How does a binder grip a surface where greasy side chains lie among acids and amides? It has to cover the nonpolar ones while leaving their polar neighbours with partners or water. That is the problem posed by this site on NGG1p interacting factor NIF3, from Candidatus Lambdaproteobacteria. All structures and binding outcomes here are computer predictions, not measurements.

The target sequence: MVKLICYCPPEAEELILQTLGDLGVGQFGLYDHWSLSSEVTETFRPLEGANPSKGKLGRLSRVQSRRLEFQCAKADYLRLVEAIKQVHPYQTPAIEVWALLYP

The starting minibinder, 81 residues long: GLSEAEERRQKRQLFLRIIRKQLRKQPDSAFSESLLRHLLTKAEANLAEADPEEAPRYRELIAELRRRLRIARAEAARRAR

A model of the two together, with the target as the first chain:
């Protein structure tokens, strides 16, 4: 199993949840579309040459984002990452994949 | 493996399949103006590269995205008053 973590703006959360659930993520017993989510504050300073959608050049910015957590079989994570990239509003979304020792 | 052109075709087909399903499945209000603009921009770029078999489905997708964007803009304008 792997943990798949995706960070997104709040308006994209539902689309991502529905997309991954439809691809079989979060199915166990009589439940499907299971995920975990939390609100996070992203902190960053855009540098010269950036074209930020949020924040201002040279200033420390704080933006509210959603952190979405899923679990999937190790064999599936590349397919699921690509699906997220297709619907995510950012060209290079922040996505993490972590190997799980348990379950 | 796959050529670069075939990889791009597979990604276009994945996008089309996902977004058509989500638009059919969810109410108009589920999609914000900013999200619809991003999806529309991507759909238009994909149509520009689409082969003749894909193009009609992409034009249908674009029409639906534009319809929803018009509704989202009208709602945002009413709330800004």
């Amino acid at each position: 199993m792997v943990k798949l973590i995706c960070y997104c703006p709040p308006e994209a959360e539902e689309l991502i949840l529905q997309t991954l659930g439809d691809l079989g993520v979060g199915q166990f017993g009589l439940y499907d579309h299971w995920s975990l989510s939390s609100e996070v504050t992203e902190t960053f300073r855009p540098l010269e040459g950036a074209n930020p959608s949020k924040g201002k050049l040279g200033r420390l910015s704080r933006v509210q984002s959603r952190r979405l957590e899923f679990q999937c079989a190790k064999a599936d994570y590349l397919r699921l990452v690509e699906a997220i990239k297709q619907v995510h509003p950012y060209q290079t979304p922040a996505i993490e994949v972590w190997a799980l020792l348990y379950p | 493996g796959l050529s670069e052109a075939e990889e791009r075709r597979q990604k276009r087909q994945l996008f089309l399949r996902i977004i058509r399903k989500q638009l059919r499945k969810q109410p108009d209000s589920a999609f914000s103006e900013s999200l619809l603009r991003h999806l529309l921009t991507k759909a238009e770029a994909n149509l520009a590269e689409a082969d003749p078999e894909e193009a009609p489905r992409y034009r249908e997708l674009i029409a639906e995205l534009r319809r929803r964007l018009r509704i989202a803009r009208a709602e945002a304008a009413r709330r800004a008053r």

The binder's first helix lies across target residues L15, Q18, T19, D22, E82, A83, Q86 and V87, while its second reaches L15, Q86 and P89. Each step makes one substitution in the parent sequence, the best design so far.

## Step 1: K25->R

Is K25->R predicted to be enhancing, neutral or detrimental? Strongly detrimental. From the first helix, K25 hydrogen-bonds to target Q18 and forms a salt bridge with D22. Arginine keeps the charge, yet the complex cannot be modelled reliably, perhaps because its broader tip fits these partners poorly.

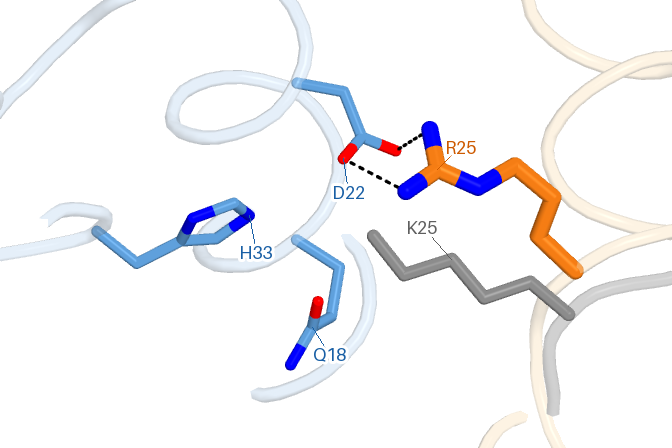
K25->R beside target Q18, D22 and H33, with the old side chain gray, the new one orange and target residues blue. Throughout, dashed lines are the polar contacts of just the one model drawn; the text follows the consensus of the predictions, so the two can differ.

## Step 2: K11->E

Does K11->E hurt? No, predicted binding is essentially unchanged, and we keep lysine. This first-helix residue rests against target E82. Glutamate puts like charges close together, so the tolerance suggests that this pairing contributes little.

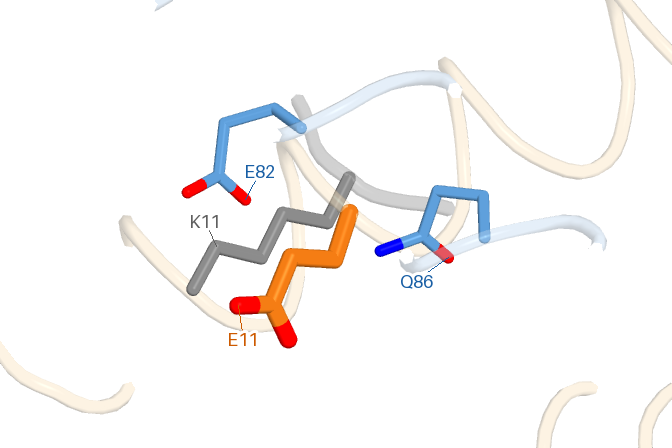
K11->E near target E82 and Q86.

## Step 3: A45->R

Is A45->R an upgrade? No, a large predicted downgrade. A45, in the second helix, has no lasting contact with the target, and the bulky, charged replacement leaves the binder's placement uncertain. The contacts offer no explanation.

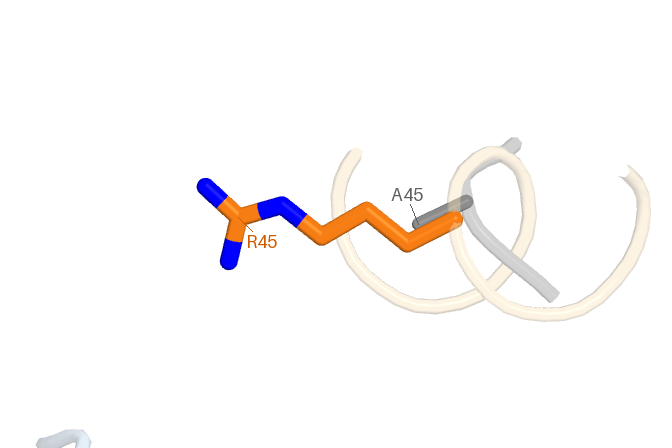
A45->R, with no target residue near enough to draw.

## Step 4: K42->R

Would K42->R mature affinity? No, computed affinity erodes sharply. K42 leans from the second helix onto target Q86, whereas arginine yields no dependable complex. Positive charge alone is apparently insufficient here.

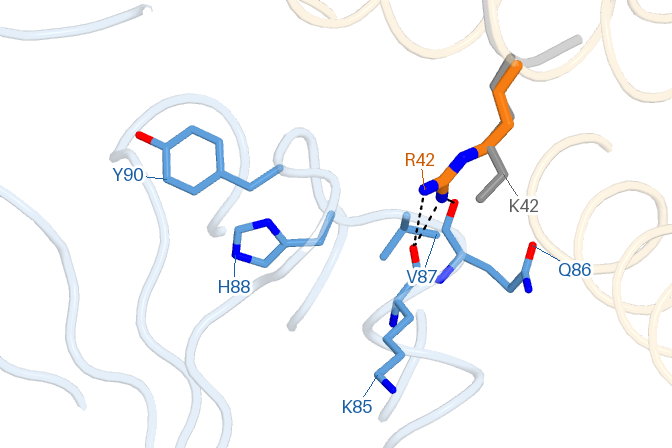
K42->R near target K85, Q86, V87, H88 and Y90.

## Step 5: E4->P

What is the net effect of E4->P? A heavy loss in predicted binding. E4 sits at the start of the first helix, making no consistent target contact, and the proline variant finds no clear docking position. Proline restricts the backbone, but the contacts cannot tell us whether that matters.

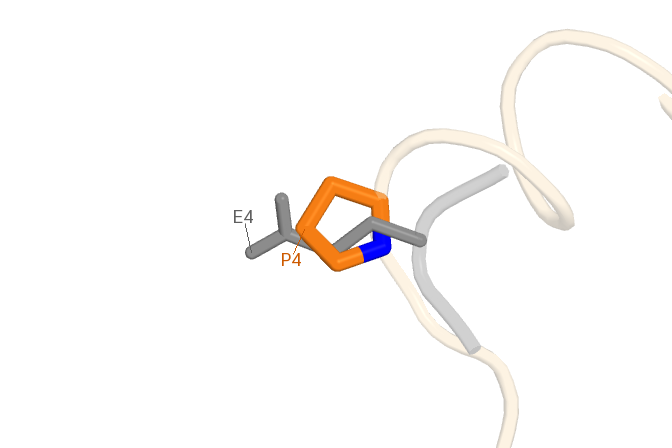
E4->P, with no target residue within drawing range.

## Step 6: F15->W

How should we classify F15->W? As strongly detrimental to predicted affinity. F15, on the first helix, lies against target Q86. With tryptophan, no trustworthy complex emerges; the double ring may be too large.

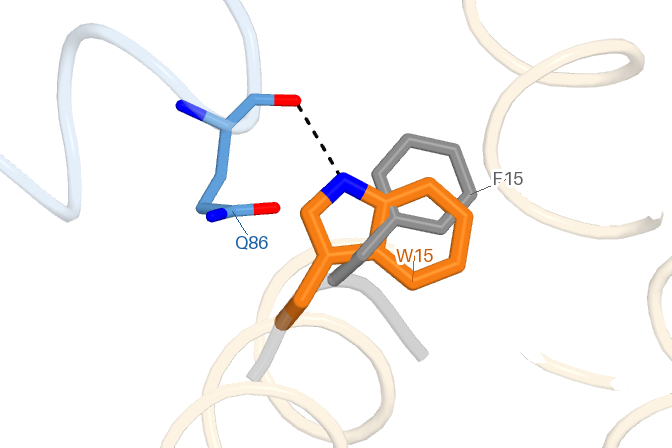
F15->W beside target Q86.

## Step 7: S34->Y

Does S34->Y hurt? No, it is predicted to help, and it joins the parent sequence. Serine in the second helix only grazes target E11, while tyrosine packs against both E11 and P89. Aromatic rings sit well on proline, which probably outweighs the accompanying loss of contact between binder I19 and target V87.

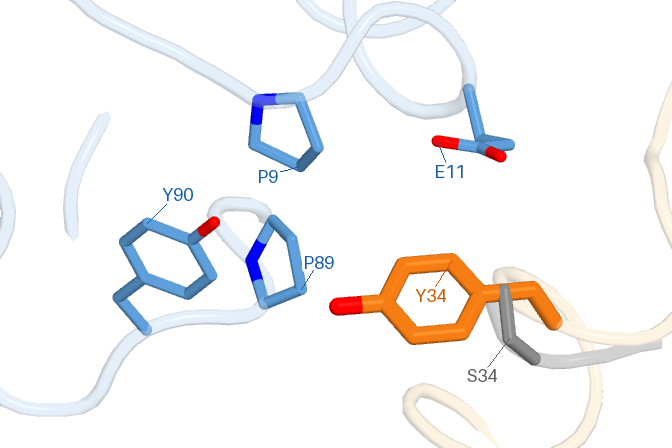
S34->Y among target P9, E11, P89 and Y90.

## Step 8: H38->F

Is H38->F an upgrade? Yes, a predicted upgrade, and we carry it forward. One helical turn beyond binder Y34, histidine touches target H88 and P89 and hydrogen-bonds to the H88 backbone. Phenylalanine gives up that bond, keeps both neighbours and adds V87. Nonpolar coverage seems worth more here than the hydrogen bond.

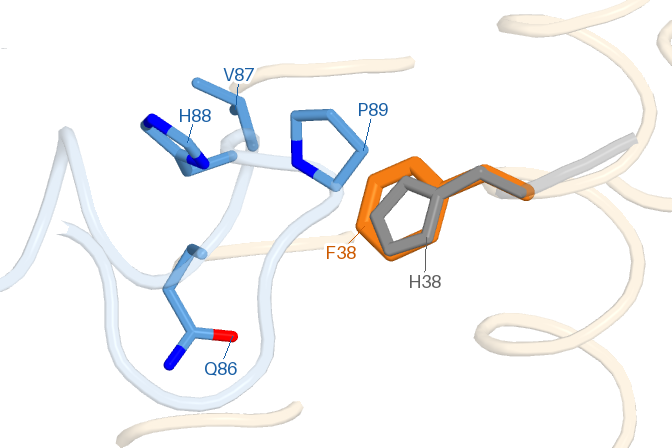
H38->F against target Q86, V87, H88 and P89.

## Step 9: L39->V

Would L39->V mature affinity? No, modelled affinity erodes. L39 reaches from the second helix to target L15, a natural hydrophobic partner. Valine, one carbon shorter, no longer holds that contact, which likely accounts for the loss.

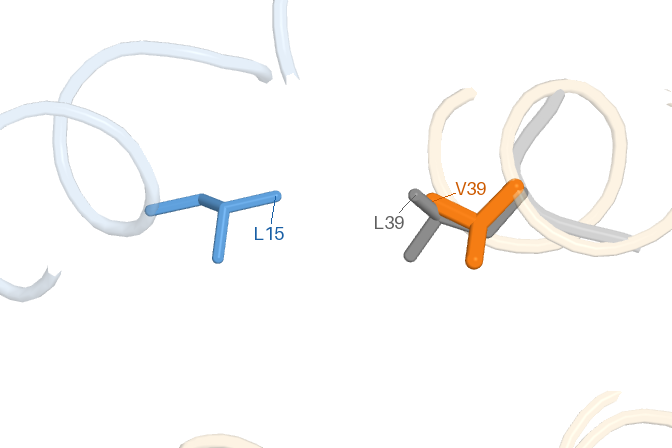
L39->V opposite target L15.

## Step 10: F38->M

What does F38->M do on balance? It brings a large loss in computed binding. Of phenylalanine's three target partners, methionine keeps only P89, dropping V87 and H88. Binder I19 regains V87, but binder K42 gives up packing and a hydrogen bond at Q86 while gaining a bond to the K85 backbone. A flexible chain seems a poor substitute for a broad ring.

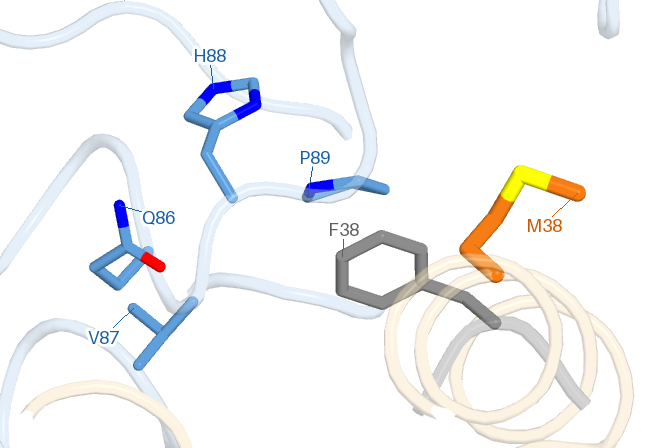
F38->M against target Q86, V87, H88 and P89.

## Step 11: L39->I

Is L39->I enhancing, neutral or detrimental? Detrimental, by prediction. Isoleucine matches leucine in size but only brushes target L15, and binder I19 loses its own contact with L15. Like valine, isoleucine branches next to the backbone, suggesting that leucine's more distant branch supplies the needed reach.

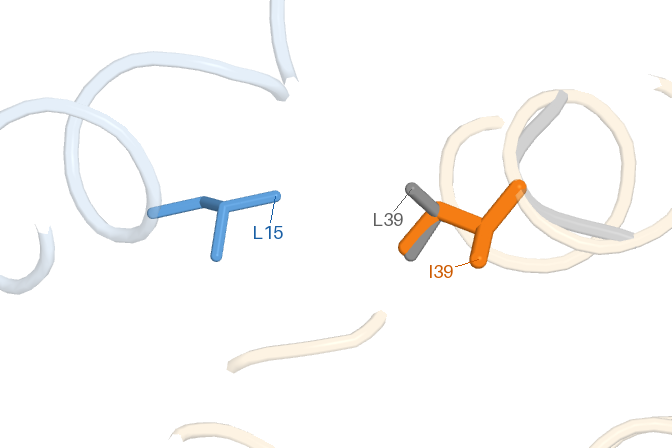
L39->I opposite target L15.

## Step 12: F15->Q

Does F15->Q hurt? Yes, predicted binding suffers badly. An amide could in principle pair with target Q86, where the phenyl ring rests, but the binder has no convincing placement. Taken with tryptophan, this suggests that both size and nonpolar character matter here.

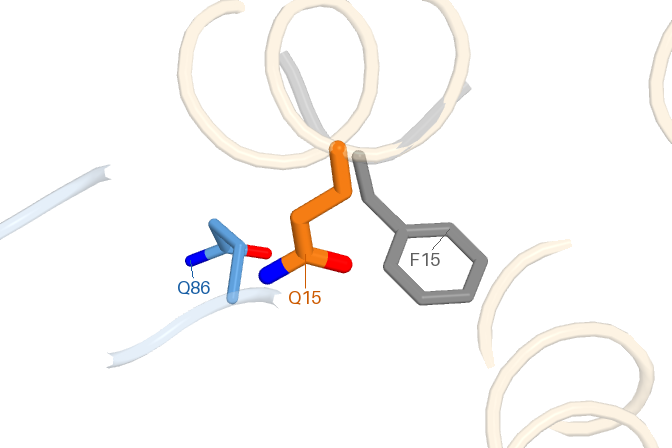
F15->Q near target Q86, with the variant overlaid on the earlier design's pose.

## Step 13: K42->T

Is K42->T an upgrade? No, a steep predicted downgrade. In the current parent sequence, K42 packs against target Q86 and hydrogen-bonds to both its side chain and backbone. Threonine is probably too short to do this, and its complex remains unresolved.

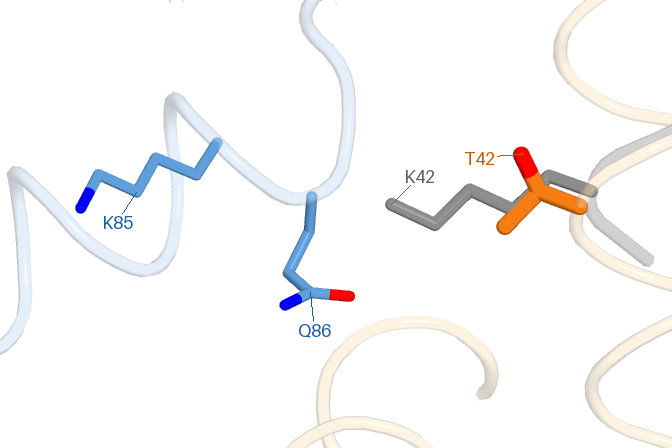
K42->T near target K85 and Q86.

## Step 14: L35->F

Would L35->F mature affinity? No, expected affinity falls steeply. L35, in the second helix, also presses on target L15. Phenylalanine is hydrophobic too, but gives no reliable arrangement of the two proteins; its rigid ring may crowd this spot.

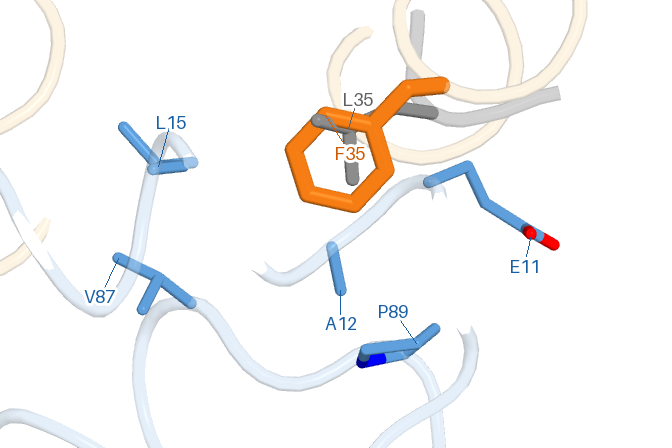
L35->F among target E11, A12, L15, V87 and P89.

## Step 15: Q26->M

What is the net effect of Q26->M? A gain in predicted binding, so methionine enters the parent sequence. In the loop after the first helix, glutamine scarcely meets target Q18. Methionine lies along E14, L15 and Q18, and binder K25 gains a hydrogen bond to target H33. A flexible nonpolar chain plausibly suits both the leucine and the carbon stems of its polar neighbours.

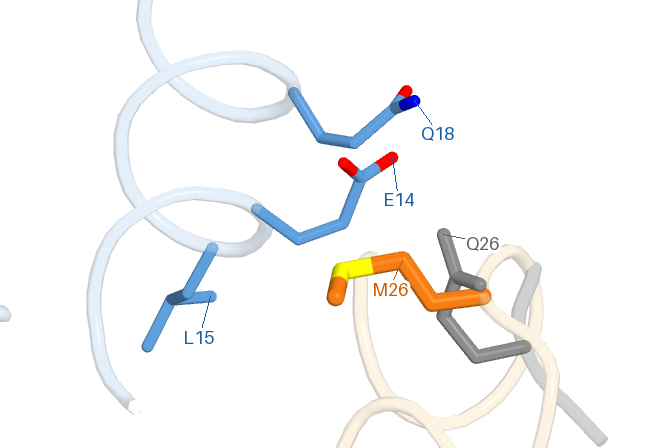
Q26->M beside target E14, L15 and Q18.

## Step 16: K42->M

Where does K42->M fall: enhancing, neutral or detrimental? It is predicted to be severely detrimental. Methionine is long and unbranched like lysine, but lacks the amine, and both the hydrogen bonds and the packing at target Q86 disappear. Alongside arginine and threonine, this points to a need for lysine's particular combination of reach and compact charged tip.

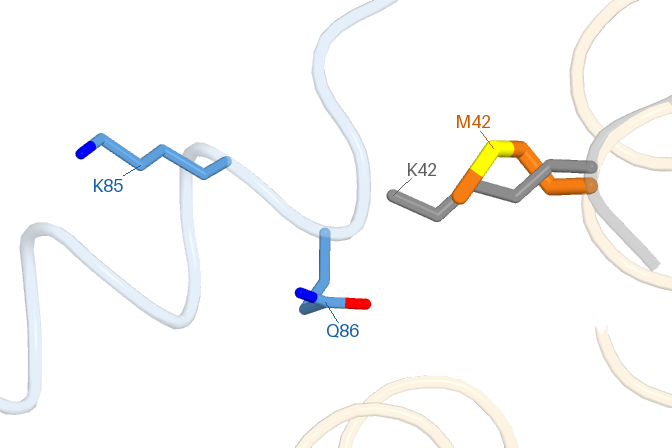
K42->M near target K85 and Q86.

## Step 17: L14->M

Does L14->M hurt? No, computed binding stays about level, and leucine remains. From the first helix, L14 touches target E82 and Q86. Methionine keeps both and adds A83, a reminder that an extra contact need not bring a benefit.

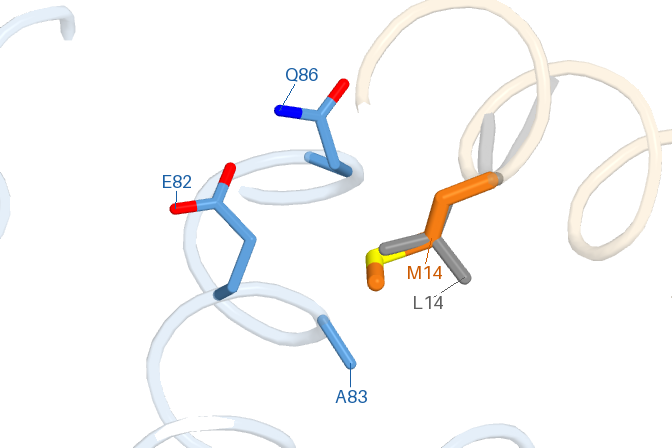
L14->M against target E82, A83 and Q86.

## What does this target want?

The best design combines S34->Y, H38->F and Q26->M. Its modelled interface is confident, and its predicted binding is far better than at the start.

The final sequence: GLSEAEERRQKRQLFLRIIRKQLRKMPDSAFSEYLLRFLLTKAEANLAEADPEEAPRYRELIAELRRRLRIARAEAARRAR

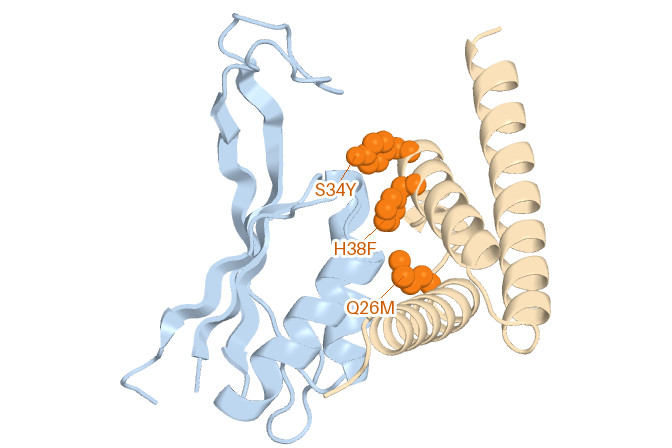
The whole final complex, with the target pale blue, the binder pale orange and side chains changed from the start as orange spheres.

The predictions favor broad nonpolar coverage in two places. Around target P89 they favor aromatic rings, with binder Y34 also reaching E11 and F38 spanning V87 and H88. Around target L15 they favor aliphatic chains: leucines at binder positions 35 and 39, and methionine at 26. Binder I18, I19, K21 and Q22 also contact the target, though no substitution tests them.

For polar anchors, the predictions favor lysine at binder position 25, facing target Q18, D22 and H33, and at 42, facing Q86, which binder F15 also covers. Binder positions 11 and 14, near target E82, each tolerate the one alternative tried.

What should we avoid? The predictions argue against arginine in place of either anchoring lysine, threonine or methionine at 42, early branching at 39, phenylalanine at 35, methionine at 38, and tryptophan or glutamine at 15. They also disfavor proline at 4 and arginine at 45, so even positions outside the interface deserve care.